Today's target is the phosphohistidine phosphatase SixA from Acidobacteriota, possibly a single domain of it: MILYFLRHASAGQRRLNQSSDDKRPLDKEGIEQCRYVGRFLNTMDAHVDLILSSPLKRATQTAAMVGNEIAYELQIETTPVLHPSSQYERFRDLIYKIRELESVMVVGHNPNLSEFISLMVTNGLNDDVIEMKKGSVARVEVGAKRSVLNWIVTPRLIKSVYASMQVSSQPNISRK
The binder is a nanobody, numbered straight along its chain, and it started as: EVQLVESGGGLVQAGGSLRLSCVASGITSISLYMAWYRQPPGNERDWVATIVVEYASYADSVKGRFTVSRDNAKNTLYLQMNSLEPEDTATYYCWDKKRKIWGQGTLVTVSS

Modelled complex:
Amino acid sequence: MILYFLRHASAGQRRLNQSSDDKRPLDKEGIEQCRYVGRFLNTMDAHVDLILSSPLKRATQTAAMVGNEIAYELQIETTPVLHPSSQYERFRDLIYKIRELESVMVVGHNPNLSEFISLMVTNGLNDDVIEMKKGSVARVEVGAKRSVLNWIVTPRLIKSVYASMQVSSQPNISRK
Amino acid sequence: EVQLVESGGGLVQAGGSLRLSCVASGITSISLYMAWYRQPPGNERDWVATIVVEYASYADSVKGRFTVSRDNAKNTLYLQMNSLEPEDTATYYCWDKKRKIWGQGTLVTVSS
């Protein structure tokens, strides 16, 4: 199974009221981050059978925007397993339940996503080897005996690569 | 040998209901990713509904009228079809994405 981890994109400052903070949407930077990550995944021909999200607004909005860029046709489903208060054991059990699926994307929060990837690729031995930035995506190949982190990319990295490519394609009047 | 067999098709008047079944044999459980497709007479096969785990999605033309469900104990996928219209006339197929196999199809005819 291929498992994509997506940390929700930028959503501004934390609100003091819990109910209001749960509904905090993506900001302008977060929307741009989703566009870059979605284009990257589409370029990589990423296919996803199921997207599961934290129920928090910033996560569901990230999931919907990235899902749209990769032509995901199903509804975005939420689970408390991806809520910030959840634990690795619940996440491990969820992945085991759906392990026959070819590809799944999970959209969530730090520190949980960083810890979950770390524990998964170290067979539960270390929760602090991987760090997810906002809007970052990681690809993990989940196996029966071990899981392997294939790659992790940030929106900043993707933006930098695309900016470099656009400069090389600009019209110029210079001689070779 | 894994086989999918659809049943429950037939002739029904417009506004009526049918429940289609898709039974899997040769396996202990149907796949988590199952779908229904239909082929109207003289047309291409069209997507109708998908179920992934417990999460269902529907084509716009059937949303609110059709319901997909699964019974893992019986190795069976269901399609409940309500408020049938003549445009729903087709051969209905179930599909297992993991195994990449189709059923044989069951004919639904909706008369006006």
Everything said here about structure or binding, including every effect of a mutation, comes from computation and not from an experiment.

The first mutant combined V52→A/Y55→L/K100→L. In the starting design, V52 in CDR2 packed against the target's L50, L74 and L101, while neighboring Y55 covered L50, L52 and E77. K100 in CDR3 had no steady contact. The predicted effect was negative, and the model gave no interface contacts that could be trusted. Both CDR2 changes shrank a side chain, which probably left the target's leucines less well covered, but the three mutations can't be separated here.

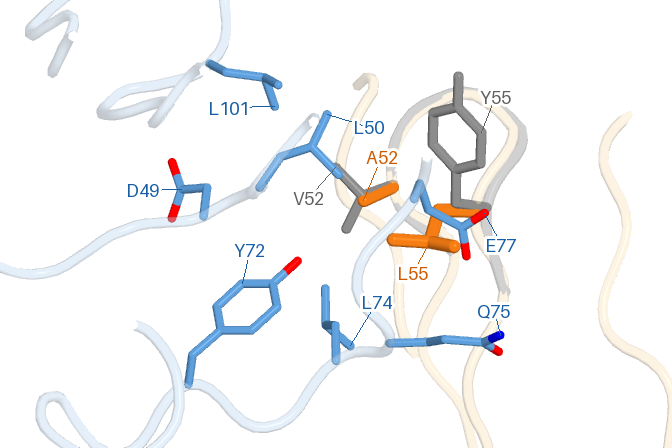
Y55→L and V52→A modelled onto the earlier pose, with old side chains in gray, new ones in orange and target residues, including L50, L74 and E77, in blue. These views use one predicted model apiece and draw its polar contacts as dashes; the description keeps to bonds found in a majority of the models.

Next came V52→G, alone, on the same starting design. The valine's contacts were the ones just described: the target's L50, L74 and L101. This mutant was predicted to bind worse, again without a dependable pose. Glycine has no side chain to offer those leucines, so lost hydrophobic contact is the likely reason.

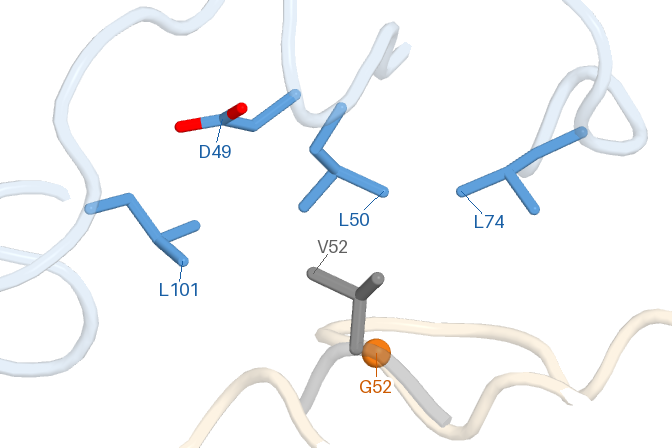
V52→G modelled onto the earlier pose, near the target's L50, L74 and L101.

We then moved to CDR1, with L32→I. L32 packed on the target's I98, E100 and L101, and its backbone hydrogen-bonded to E100. The mutation was predicted to weaken binding, and the new contacts could not be placed reliably. Isoleucine is just as greasy and about the same size, so the difference may lie in its branched shape; the contacts don't settle it.

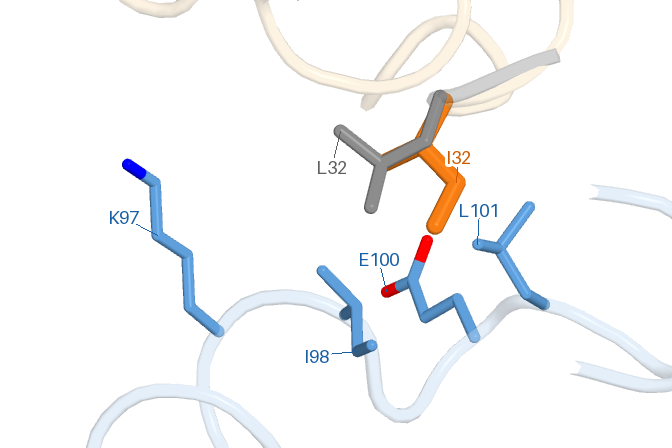
L32→I beside the target's I98, E100 and L101.

The following mutant carried S31→T/Y33→N/Y55→H. S31 made only marginal contact with the target's E100, Y33 packed on D49, and Y55 lay over L50, L52 and E77. Binding was predicted to be worse, with no trustworthy interface to inspect. Two tyrosines had given way to smaller, more polar side chains, which probably cost packing, though the blame can't be divided among the three.

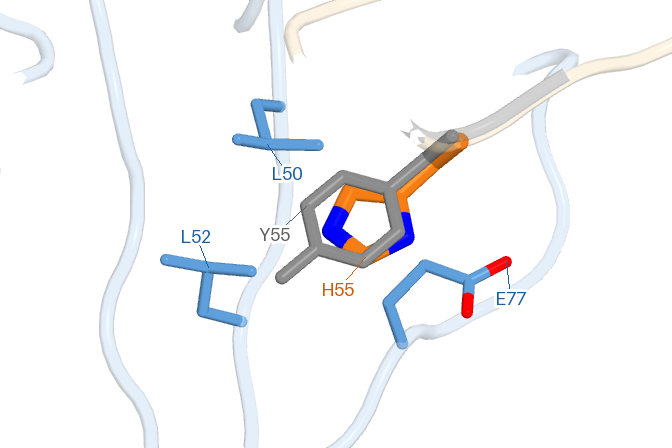
Y55→H near the target's L50, L52 and E77.

Then Y55→F/K97→R was tried. The tyrosine's contacts were as before, and the binder's K97, in CDR3, formed a salt bridge with the target's D49. The predicted effect was negative, and the pose was too uncertain to read. Both mutations are conservative: phenylalanine keeps the ring, and arginine keeps the positive charge. The contacts don't tell us which one hurt, or why.

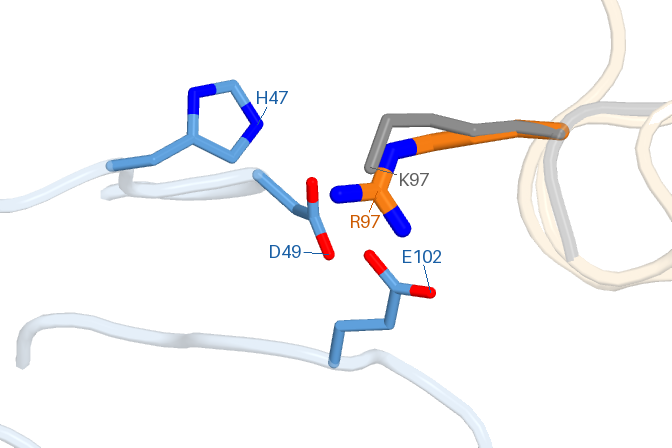
K97→R modelled onto the earlier pose, with the target's D49 and E102 nearby.

Y33→N was next, this time by itself. Y33 packed on the target's D49. On its own, the mutation was predicted to weaken binding, and no new contact could be assigned with confidence. Asparagine is smaller and has no aromatic ring, so it probably covers less of the target at this spot.

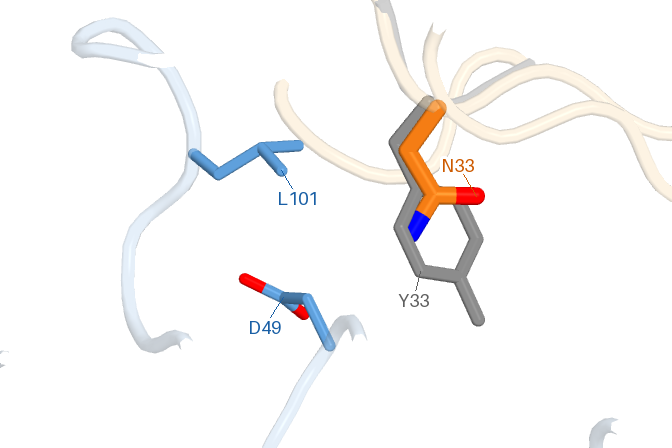
Y33→N near the target's D49 and L101.

Next door, S31→R was tested. The serine had only grazed the target's E100. The arginine mutant was predicted to bind better, and it became the best design so far. R31 packed on E100 and formed a salt bridge with it. A long, positively charged side chain reaching a negative glutamate is the likely explanation.

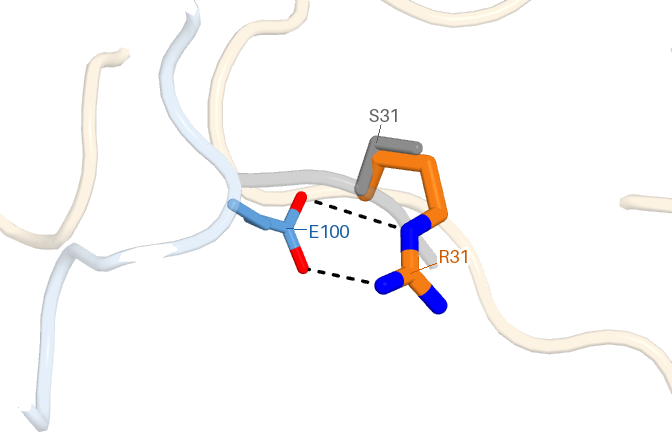
S31→R at the target's E100.

On that new background came V53→E/S57→R, both in CDR2. V53 packed on the target's I98; S57 packed on L74, and its side chain hydrogen-bonded to the backbone of Q75. The predicted effect was strongly negative, and the mutant's contacts could not be trusted. Putting a charged glutamate against a hydrophobic isoleucine is a plausible cause, but the arginine came along with it, so neither can be singled out. The best design so far was still the one with R31.

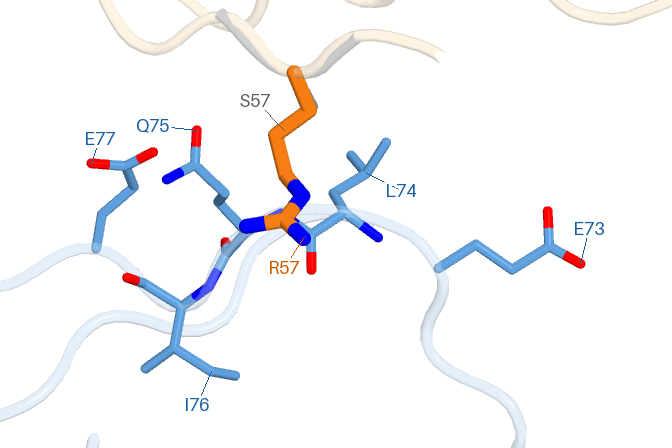
S57→R modelled onto the earlier pose, near the target's L74, Q75 and E77.

Then came Y55→F/S57→H. Y55 still covered the target's L50, L52 and E77, and S57 had the contacts with L74 and Q75 just described. This pair was predicted to strengthen binding and was carried forward. F55 kept all three of the tyrosine's contacts, and H57 packed on both L74 and Q75. Elsewhere, the binder's K98 gained a salt bridge with E100, while R31 lost its own. The larger histidine probably offers more surface than serine, but the pair was never split.

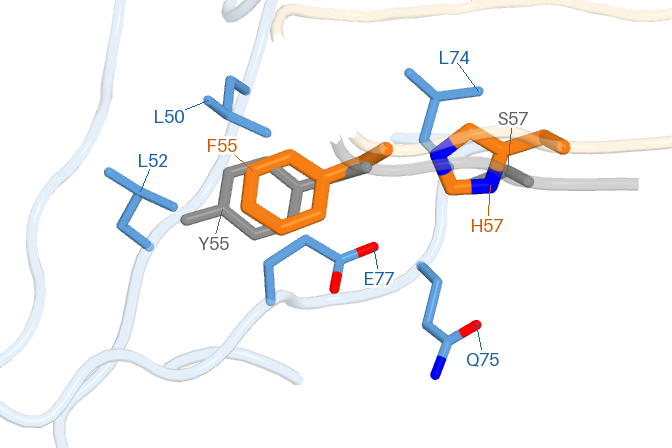
Y55→F and S57→H against the target's L50, L52, L74, Q75 and E77.

The next mutant was T50→V/A56→L. In the best design so far, neither residue had a steady contact with the target. The predicted effect was neutral, so the mutant was not adopted. V50 did pack on the target's L74, as a hydrophobic side chain might, while L56 still touched nothing steadily. Around them, contacts were traded: the binder's K100 gained a salt bridge with E102, but L32 lost its backbone hydrogen bond to E100. Those exchanges may have cancelled out.

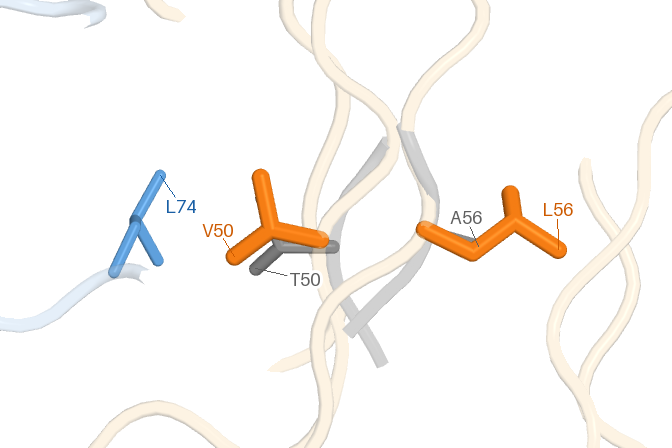
T50→V and A56→L near the target's L74.

The same two mutations then returned with a third: I30→L/T50→V/A56→L. I30, in CDR1, had barely met the target's E100. This triple mutant was predicted to bind better and became the best design so far. V50 again packed on L74, and neither L30 nor L56 made a steady contact. R31 regained its salt bridge with E100, and W47, a framework residue, now packed on E73 and L74. Since the pair alone had been neutral, I30→L seems to matter in this setting, perhaps indirectly, because L30 itself has no contact to explain the gain.

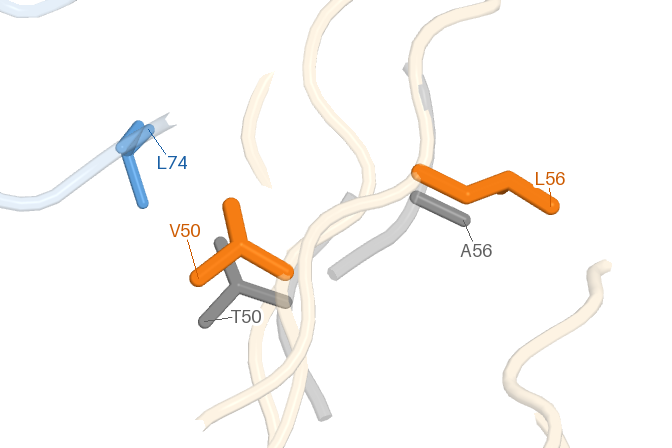
T50→V and A56→L, from the triple mutant, near the target's L74.

On this improved design, Y33→R/F55→V/K98→H was tried. Y33 now packed on the target's D49 and L74, F55 covered L50, L52 and E77, and K98 only skimmed E100. The mutant was predicted to bind far worse, with no reliable contacts left to describe. Two aromatic rings had been removed at once, which probably stripped away packing, though K98→H may also have contributed.

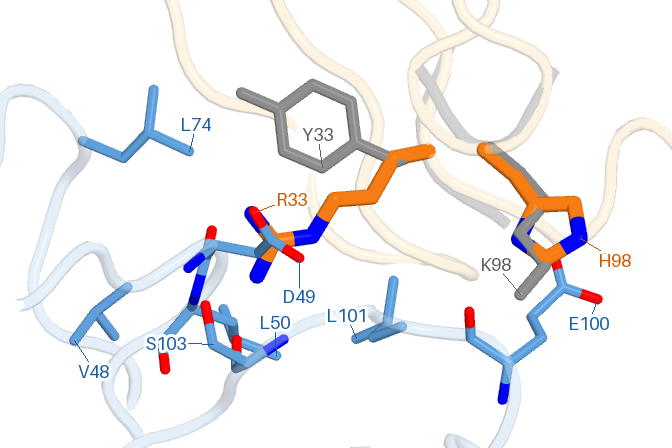
Y33→R and K98→H modelled onto the earlier pose, near the target's D49, L74 and E100.

F55→Y/K97→H followed. F55 had the same three contacts, and the binder's K97 both packed on the target's D49 and formed a salt bridge with it. Binding was predicted to be worse. Here the pose was readable: Y55 kept every contact of the phenylalanine, while H97 was left with a hydrogen bond to D49 in place of the salt bridge. The weaker charge of histidine is the likelier culprit, but the two mutations weren't tested apart.

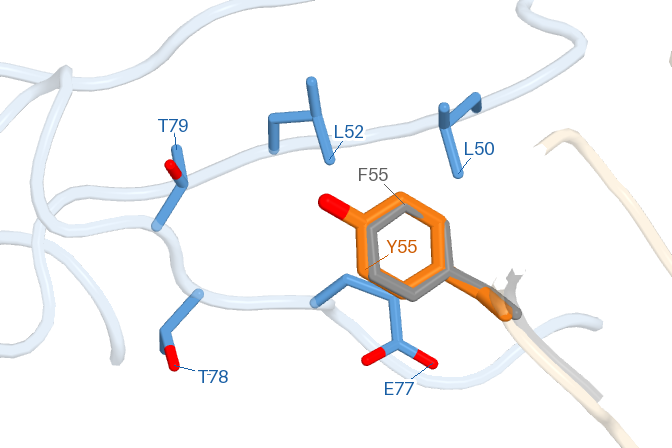
F55→Y near the target's L50, L52 and E77.

Back in CDR2, the next mutant was V53→I/F55→M. V53 packed on the target's I98, and F55 on L50, L52 and E77. The predicted effect was strongly negative, and the model offered no firm contacts. Both replacements are hydrophobic, so greasiness alone evidently wasn't enough. Losing the aromatic ring at 55 may be the reason, although the slightly larger isoleucine could share the blame.

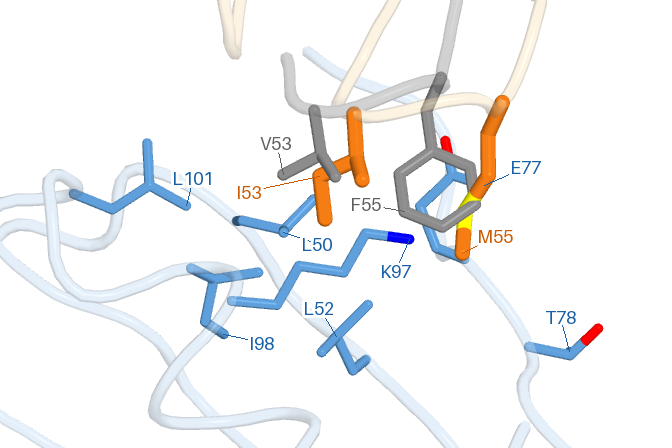
F55→M and V53→I near the target's L50, L52, E77 and I98.

Then Y33→H/V52→T was tested. Y33 packed on the target's D49 and L74, and V52 on L50 and L101. This mutant was predicted to bind much worse, and its interface could not be resolved with confidence. Threonine is close to valine in size but more polar, and histidine is smaller than tyrosine; either could have cost hydrophobic packing.

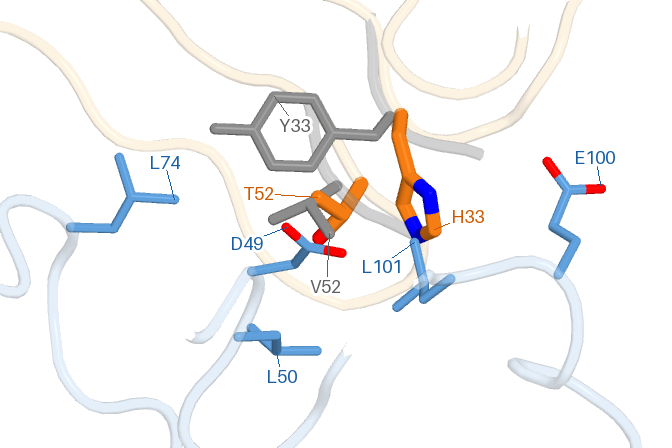
Y33→H and V52→T modelled onto the earlier pose, near the target's D49, L50, L74 and L101.

That was the last mutant, so the overall best is the I30→L/T50→V/A56→L design, which also carries S31→R, Y55→F and S57→H. It is predicted to bind far better than the starting nanobody, with a confidently modelled interface: EVQLVESGGGLVQAGGSLRLSCVASGITSLRLYMAWYRQPPGNERDWVAVIVVEFLHYADSVKGRFTVSRDNAKNTLYLQMNSLEPEDTATYYCWDKKRKIWGQGTLVTVSS

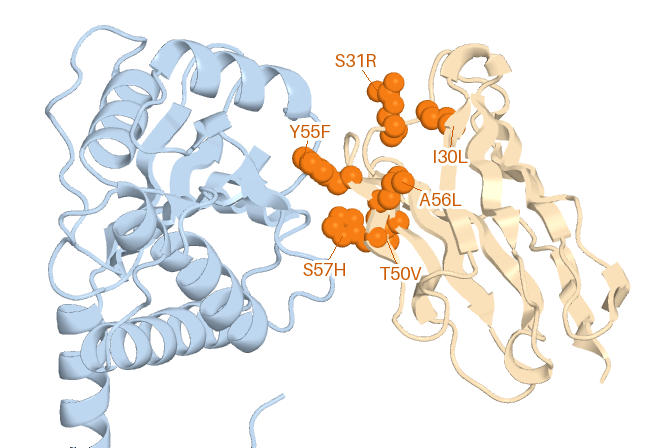
The whole final complex, with the target in pale blue, the binder in pale orange and the side chains that differ from the start as orange spheres.

So what does this target want from a binder? The predictions favor a hydrophobic center in CDR2 with charged contacts around it. At 52, they favor valine: glycine failed alone, and alanine and threonine failed in company. At 55, they favor an aromatic ring over the target's L50, L52 and E77. Phenylalanine is in the best design, but tyrosine was never compared with it alone, and leucine, histidine, valine and methionine all sat in mutants that lost.

In CDR1, leucine at 32 and tyrosine at 33 look worth keeping, since L32→I and Y33→N each did harm alone. Arginine at 31 is the clearest single gain, a positive charge for the target's E100.

Lysine at 97 suits the target's D49; arginine and histidine there appeared only in losing pairs. The binder's E54 pairs with the target's K97, a salt bridge that was never tested by mutation. Histidine at 57 and valine at 50 came with gains, but shared the credit. What to avoid, on these predictions, is shrinking or adding polarity to the residues that cover the target's leucines. Charge seems better spent at the rim, opposite a target residue of the opposite sign.